Engineer: The starting design is a 64-residue minibinder against a PadR family transcriptional regulator.

Target: MAIHDGDLELLLLTLLEGTERYGLDLAKELRGMTGGDVDLNAGTLYPALHRMEKRGWLTSDARPSPRGGHAMRYYRLSDEGGQALNAKRDAYRKWHTGLTERWGNR

Starting binder: PSEEEVRDAEVVLKNAVEDGKALYEDLLRASSPSDRRELGREVKEFAKEVVLLALRVVELEEEQ

Computed backbone of the complex, before any changes:
């Protein structure tokens, strides 16, 4: 199943709420969160992270891996990223509520 | 493609390569079978990403 950029952005912002993660850890978490239903193209994750950082939603810094050696790039939400997460989550809830009320899921 | 698109693709590739070097070193240092399996899977997924990102850079440069 293809994923729109806006949905990927919401998922990544959600995974970074209150924490810091490196890119391949985010890929692992996305698969777990979606039960494998989201088919991330190899080559979509890092462009999304770069784009979100340029937009000012994320910051990153290089840190030694858990075992030392070369640095890995860890991402975290900026203040702007937190605001974007809140806005996107609120919008998603409105859509979800509207649809589920029509479907009769009570 | 714009010069900014090419530059962005190059930065993305660079960031992925840096992460891959760190993962590869972690794999070389891992001693337990379960750590090696997990790190091996991560290195494999990273390698797929790097190849596609590198091909994207080449494609954009050829289109200029």
């Amino acid at each position: 199943m293809a994923i729109h950029d806006g949905d990927l952005e919401l998922l990544l912002l959600t995974l970074l709420e209150g924490t810091e993660r490196y890119g391949l850890d985010l890929a692992k978490e996305l698969r777990g969160m979606t039960g494998g239903d989201v088919d991330l193209n190899a080559g979509t994750l890092y462009p999304a992270l770069h784009r979100m950082e340029k937009r000012g939603w994320l910051t990153s810094d290089a840190r030694p891996s858990p075992r030392g050696g070369h640095a890995m790039r860890y991402y975290r939400l900026s203040d702007e990223g937190g605001q974007a997460l809140n806005a996107k989550r609120d919008a998603y809830r409105k859509w979800h509520t509207g649809l589920t009320e029509r479907w009769g899921n009570r | 493609p714009s010069e900014e698109e090419v530059r962005d693709a190059e930065v993305v590739l660079k960031n992925a390569v840096e992460d891959g070097k760190a993962l590869y070193e972690d794999l070389l240092r891992a001693s337990s079978p379960s750590d090696r399996r997990e790190l091996g899977r991560e290195v494999k997924e990273f390698a797929k990403e790097v190849v596609l990102l590198a091909l994207r850079v080449v494609e954009l440069e050829e289109e200029q």

How does it sit?

Analyst: All structures and binding changes here are computed predictions, not measurements. The binder has two helices. Helix 1 runs from the target's Lys54 and His50, past Tyr46, to its loop spanning Ser65 to Ala71. Helix 2 rests against the target's Leu24, Ala42, Gly43 and Pro47.

Engineer: With that as the baseline, what about Glu4Phe? The helix 1 glutamate forms a salt bridge with target Lys54.

Analyst: It gives a predicted loss. Phenylalanine finds no stable partner, and the missing charge pair probably explains the drop.

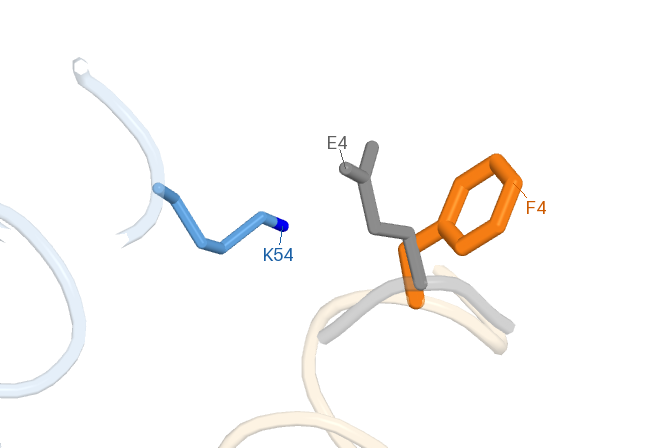
Glu4Phe beside target Lys54, with the old side chain gray, the new one orange and target residues blue. The close-ups each come from a single predicted structure, whose polar contacts are dashed; only those that persist from model to model count as bonds in the text.

Engineer: Val11Gln? That valine lies against target His50.

Analyst: Predicted binding is essentially unchanged, so valine stays. Glutamine also leans on His50, suggesting this contact tolerates a polar side chain.

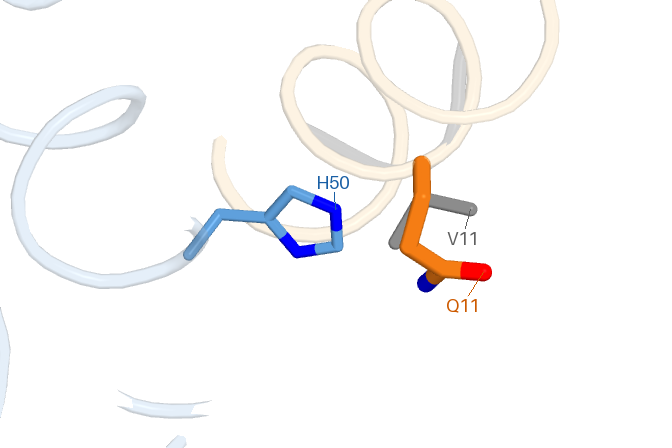
Val11Gln beside target His50.

Engineer: Next is Asp8Tyr/Glu49Phe. Asp8 hydrogen-bonds to target His50 and pairs with Lys54, while Glu49, on helix 2, touches target Ala42.

Analyst: The predicted loss is large, and the binder has no reliable placement. Lost polar bonds or aromatic crowding could be responsible, but the swaps can't be separated.

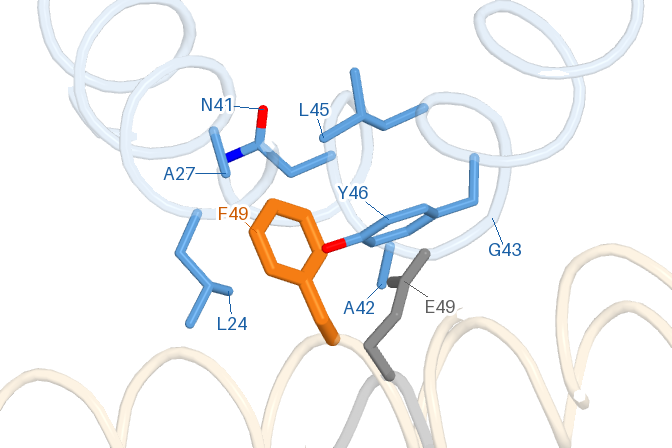
Glu49Phe with target residues including Ala42, Gly43 and Tyr46.

Engineer: And Arg29Ala, late in helix 1? The arginine hydrogen-bonds to the backbone of target Arg67.

Analyst: No real change is predicted, and the baseline stands. Alanine loses contact, so that bond seems to add little here.

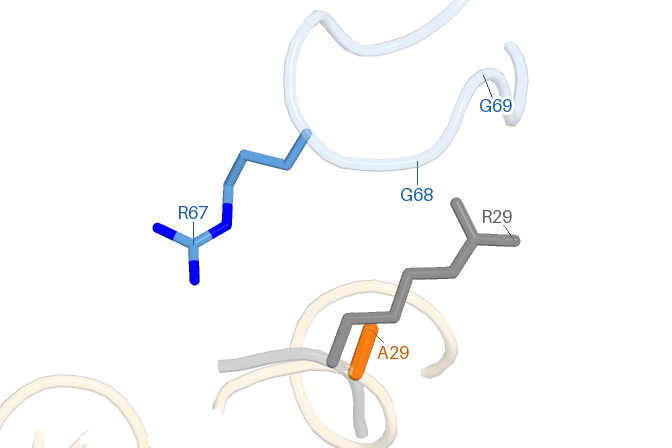
Arg29Ala near target Arg67, Gly68 and Gly69.

Engineer: Glu38Ala/Glu42Gly? These helix 2 glutamates only graze target Lys28 and Leu24, respectively.

Analyst: The prediction stays level, and neither swap is kept. Both positions lose touch with the target while contacts elsewhere shuffle, suggesting neither glutamate matters much in this design.

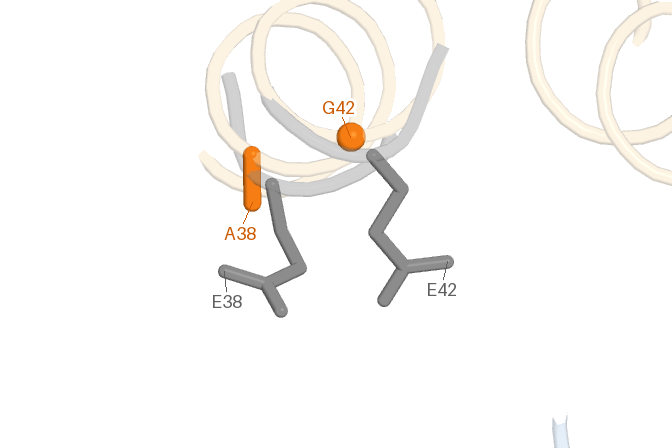
Glu38Ala/Glu42Gly, with the old binder laid onto the new pose and no target residue close enough to draw.

Engineer: What of Glu45Tyr? This helix 2 glutamate has no lasting contact with the target.

Analyst: That brings a predicted gain and becomes the baseline. Tyrosine merely brushes target Arg31, and binder Glu25 loses a hydrogen bond to target His70, so the contacts don't explain the improvement.

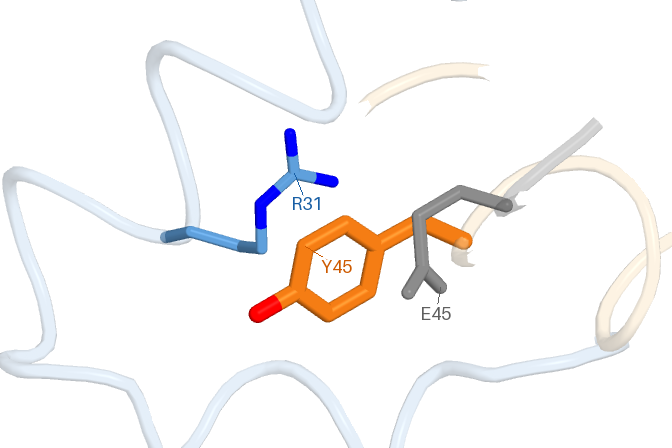
Glu45Tyr near target Arg31.

Engineer: Ala16Trp/Leu39Glu? Ala16 sits against target Tyr46, and Leu39 against target Arg67.

Analyst: A large predicted loss follows, with no trustworthy pose. Tryptophan may not fit where a methyl group meets Tyr46, though replacing leucine with a charge could also hurt.

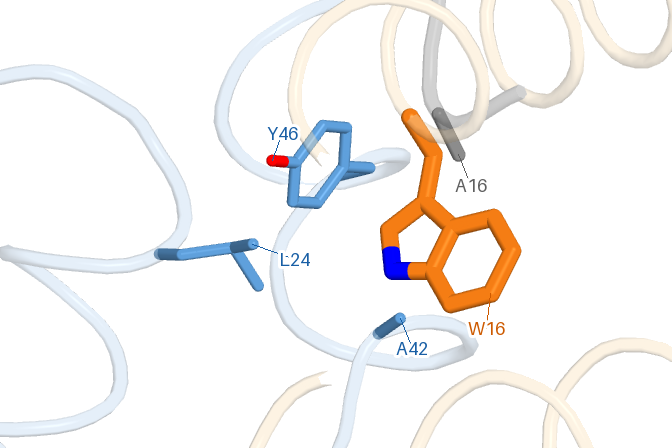
Ala16Trp with target Leu24, Ala42 and Tyr46.

Engineer: Now Asp26Glu/Phe46His. Asp26 hydrogen-bonds to target Ser65 and forms a salt bridge with Arg67; Phe46 contacts target Leu24.

Analyst: The pair earns a predicted gain, and both are carried forward. Glu26 keeps the Arg67 bridge without the Ser65 bond, while His46 touches both Leu24 and the target's Tyr46. The added ring contact may help, but neither swap is isolated.

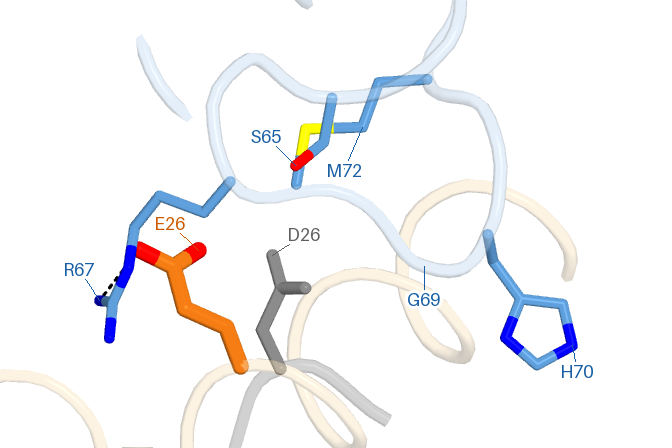
Asp26Glu with target residues including Ser65, Arg67 and Met72.

Engineer: Ala22Val/Arg29Asp/Glu42Asp/Leu53Phe? On the target, Ala22 meets His70 and Met72, Arg29 skims the Arg67 loop, Glu42 grazes Lys28 and Arg31, and Leu53 covers Gly43 and Pro47.

Analyst: Together they produce a predicted loss. Asp42 pairs with target Arg31 and Phe53 adds target Tyr46, but Asp29 makes no contact. Binder Asp19 loses its backbone bond to target Arg73, and Glu26 its bridge to Arg67, which may outweigh the additions.

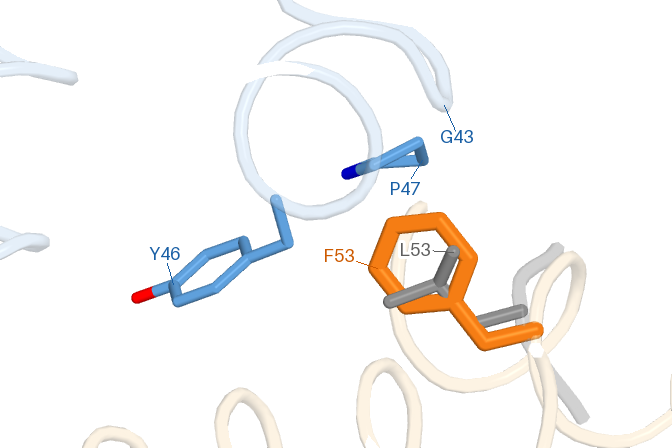
Leu53Phe with target Gly43, Tyr46 and Pro47.

Engineer: Lys21Leu/Ala22Leu? Both old residues touch target His70, and Ala22 also touches Met72.

Analyst: This candidate shows a predicted loss. Leu21 keeps His70, but Leu22 holds only Met72, and Asp19's bond to target Arg73 disappears. Extra bulk may be nudging helix 1 away.

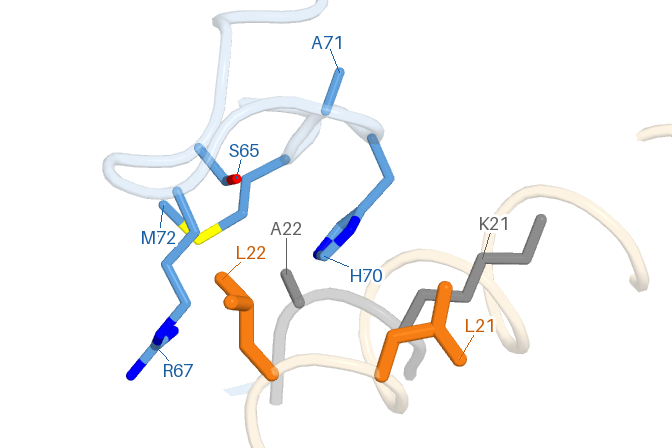
Lys21Leu/Ala22Leu with target residues including His70 and Met72.

Engineer: How about Asp19Phe/Leu53Ile? Asp19 hydrogen-bonds to target Tyr46 and the Arg73 backbone and touches Leu24; Leu53 rests on target Gly43 and Pro47.

Analyst: The result is a large predicted loss, without a dependable pose. Phenylalanine can't supply aspartate's hydrogen bonds, a plausible cause, although isoleucine may contribute.

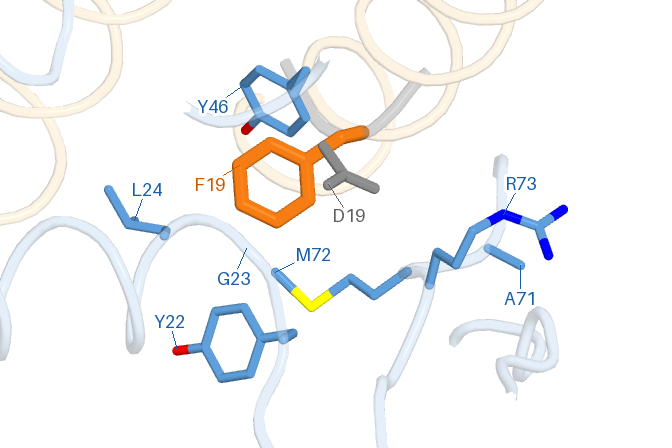
Asp19Phe with target residues including Leu24, Tyr46 and Arg73.

Engineer: Arg29Ala/Glu49Asn? Arg29 skims the target's Arg67 loop, and Glu49 now hydrogen-bonds to the backbone of target Gly43, Leu45 and Tyr46.

Analyst: A loss is predicted. Ala29 makes no contact, and Asn49 only brushes target Asn41 through Gly43. Since Arg29Ala was neutral earlier, asparagine is the likelier cause, perhaps keeping a polar group near the backbone without bonding to it.

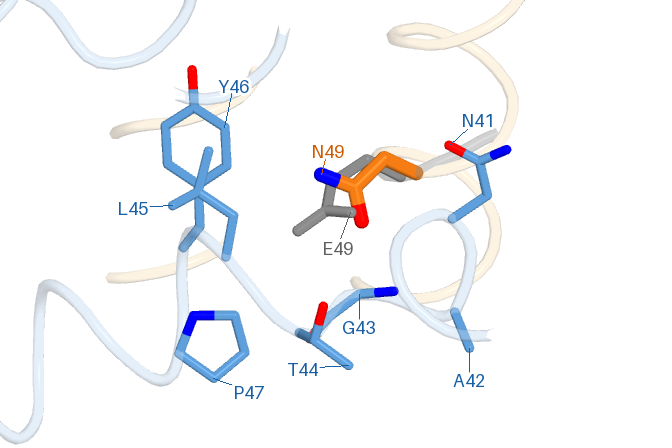
Glu49Asn along target Asn41 through Pro47.

Engineer: Take Asn15Trp/Ala16Phe/Glu25Ser/Glu49Gln. On the target, Asn15 grazes Tyr46, Arg73 and Tyr75, Ala16 meets Tyr46, Glu25 touches His70, and Glu49 makes those backbone bonds.

Analyst: They cause a large predicted loss. Both new rings contact target Tyr46, Trp15 also reaches Arg73, Ser25 bonds to His70, and Gln49 shifts to Asn41. Binder His46 and Leu53 each lose a contact, so crowding around Tyr46 may be displacing helix 2.

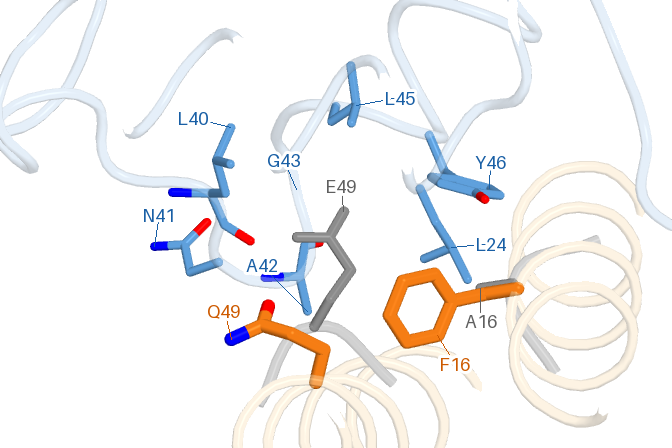
Ala16Phe and Glu49Gln with target residues including Asn41, Gly43 and Tyr46.

Engineer: Glu18Gln/Leu23Phe/Ser34Ala/Leu52Ala? Glu18 brushes target Ala71, Leu23 touches target Leu24, Ser34 has no partner, and Leu52 lies on target Ala42 and Gly43.

Analyst: Here there is a predicted gain, and all four enter the baseline. Phe23 spans target Tyr22, Leu24 and Met72, Ala52 keeps only Ala42, and the other two change little. Broader hydrophobic packing by Phe23 is a plausible reason, though it isn't tested alone.

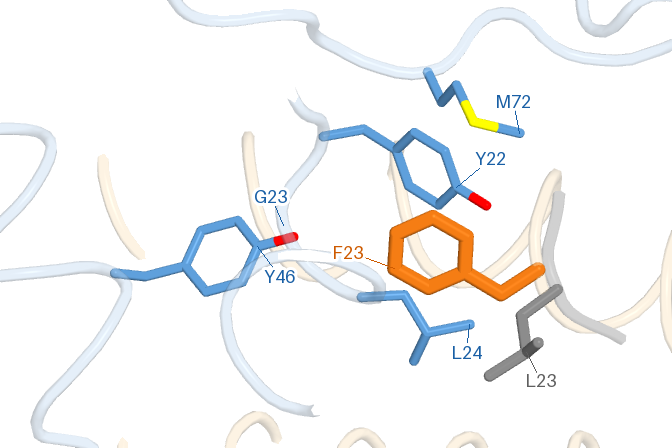
Leu23Phe with target residues including Tyr22, Leu24 and Met72.

Engineer: Asn15Phe/Glu49Gly? Asn15 now rests on target Tyr46, while Glu49 contacts Gly43 and bonds to the target's Leu45 and Tyr46 backbone.

Analyst: The baseline takes both, on a predicted gain. Phe15 lies against target Tyr46 and Arg73. Gly49 hardly touches anything, while binder Tyr45 now contacts target Leu40 and bonds to the Asp39 backbone. Glu49's bonds are thus dispensable in this combination; glycine may let helix 2 settle in a way asparagine and glutamine don't.

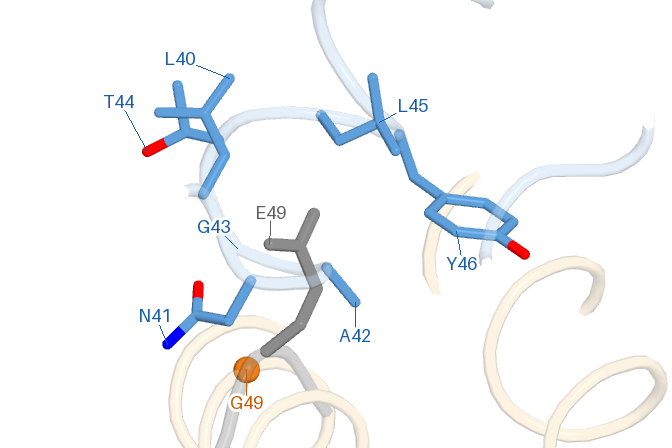
Glu49Gly along target Leu40 through Tyr46.

Engineer: Then Glu26His/Arg29Ala. Glu26 pairs with target Arg67 and touches Met72; Arg29 lies against Arg67, despite their like charges, and bonds to its backbone.

Analyst: That comes out as a predicted loss. His26 keeps only Met72, Ala29 scarcely reaches Arg67, and binder Tyr45 loses target Asp39 and Leu40. Giving up the salt bridge probably matters, though Arg29 may also count for more now.

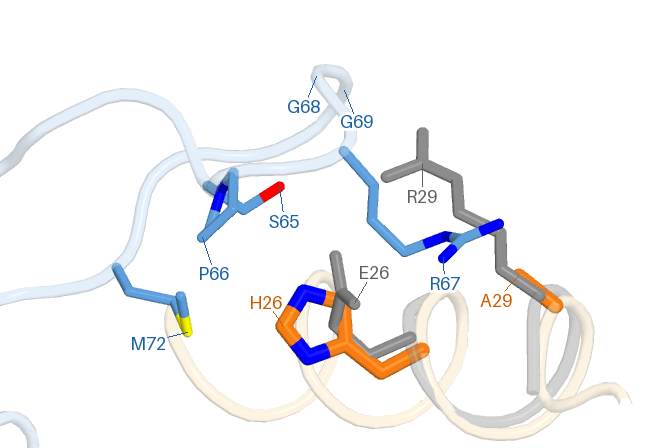
Glu26His/Arg29Ala with target Ser65 through Gly69 and Met72.

Engineer: Ala22Val/Val43Ile? Ala22 sits against target His70 and Met72, and helix 2's Val43 grazes target Leu24.

Analyst: The prediction is a large loss. Val22 retains only Met72, Ile43 has no partner, and binder Phe23 slips off target Tyr22 and Met72. Even slightly larger side chains may disturb this close fit.

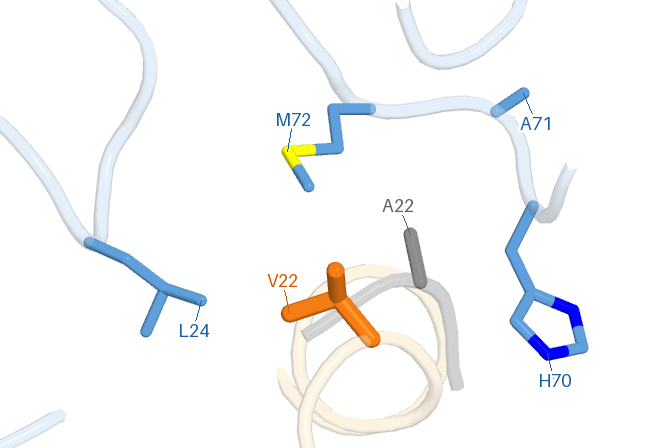
Ala22Val with target Leu24, His70, Ala71 and Met72.

Engineer: Ala22Leu/Glu38Trp/Arg41Ser/Val50Ile? On the target, Ala22 meets His70 and Met72, Glu38 brushes Lys28 and Arg31, Arg41 sits near the like-charged Arg31, and Val50 grazes Ala42.

Analyst: This set carries a large predicted loss. Leu22 keeps both partners, Trp38 reaches Lys28, Ser41 makes no contact, and Ile50 still grazes Ala42. But binder Asp19 and Glu25 lose their backbone bonds to target Arg73 and His70. Every candidate enlarging Ala22 loses such a bond, suggesting limited room, though other swaps always accompany it.

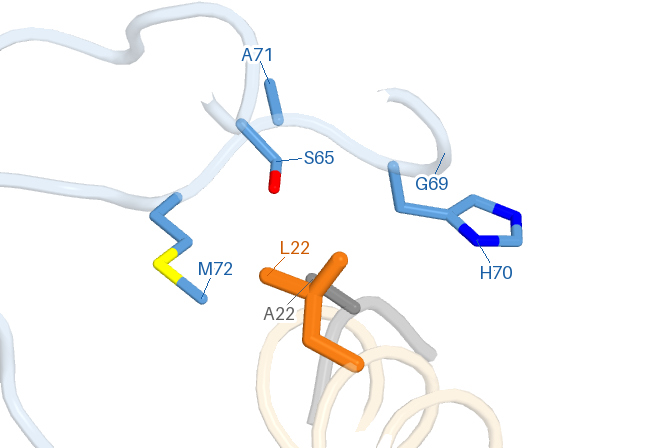
Ala22Leu with target residues including His70, Ala71 and Met72.

Engineer: And Asp8Gln/Leu53Phe? Asp8 bonds to target His50 and pairs with Lys54; Leu53 covers target Ala42, Gly43 and Pro47.

Analyst: It amounts to a predicted loss. Gln8 keeps His50 but forfeits the salt bridge, Phe53 loses Ala42, and binder Tyr45 leaves target Asp39 and Leu40. Either the missing charge or the larger ring could be responsible.

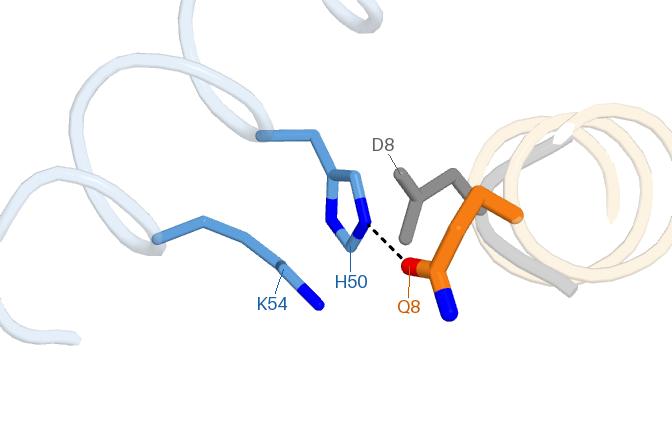
Asp8Gln with target His50 and Lys54.

Engineer: Which design comes out best?

Analyst: The one carrying Asn15Phe/Glu18Gln/Leu23Phe/Asp26Glu/Ser34Ala/Glu45Tyr/Phe46His/Glu49Gly/Leu52Ala, with a confidently modelled interface and a large predicted gain over the start.

Final binder: PSEEEVRDAEVVLKFAVQDGKAFYEELLRASSPADRRELGREVKYHAKGVVALALRVVELEEEQ

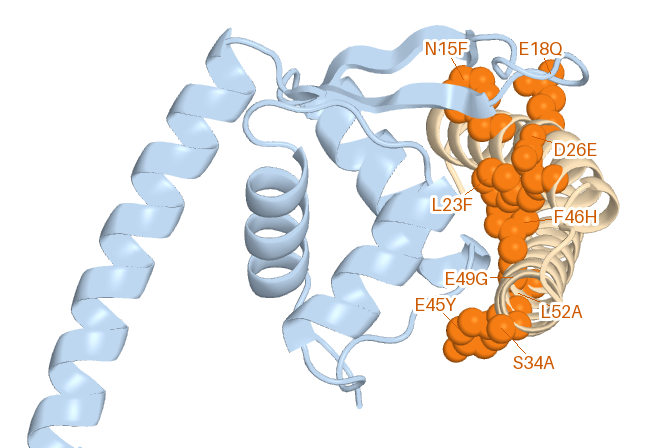
The final complex, with the target pale blue, the binder pale orange and side chains that differ from the start as orange spheres.

Engineer: What does this target want from a binder?

Analyst: The predictions favor acidic side chains along helix 1: Glu4 and Asp8 for target Lys54 and His50, Asp19 for target Tyr46 and the Arg73 backbone, and Glu26 for target Arg67. Between them, they favor aromatic packing, with Phe15 on the target's Tyr46 and Arg73 and Phe23 across its Tyr22, Leu24 and Met72. On helix 2, they favor Tyr45 beside target Asp39 and Leu40, His46 against target Tyr46, tiny Gly49, and Leu53 over target Gly43 and Pro47.

They disfavor removing those helix 1 acids, enlarging Ala16 or Ala22, replacing Leu53 with phenylalanine or isoleucine, and putting an amide or ring at binder position 49. Only Glu4 and Tyr45 among these preferences rest on single swaps; the others are inferred from combinations.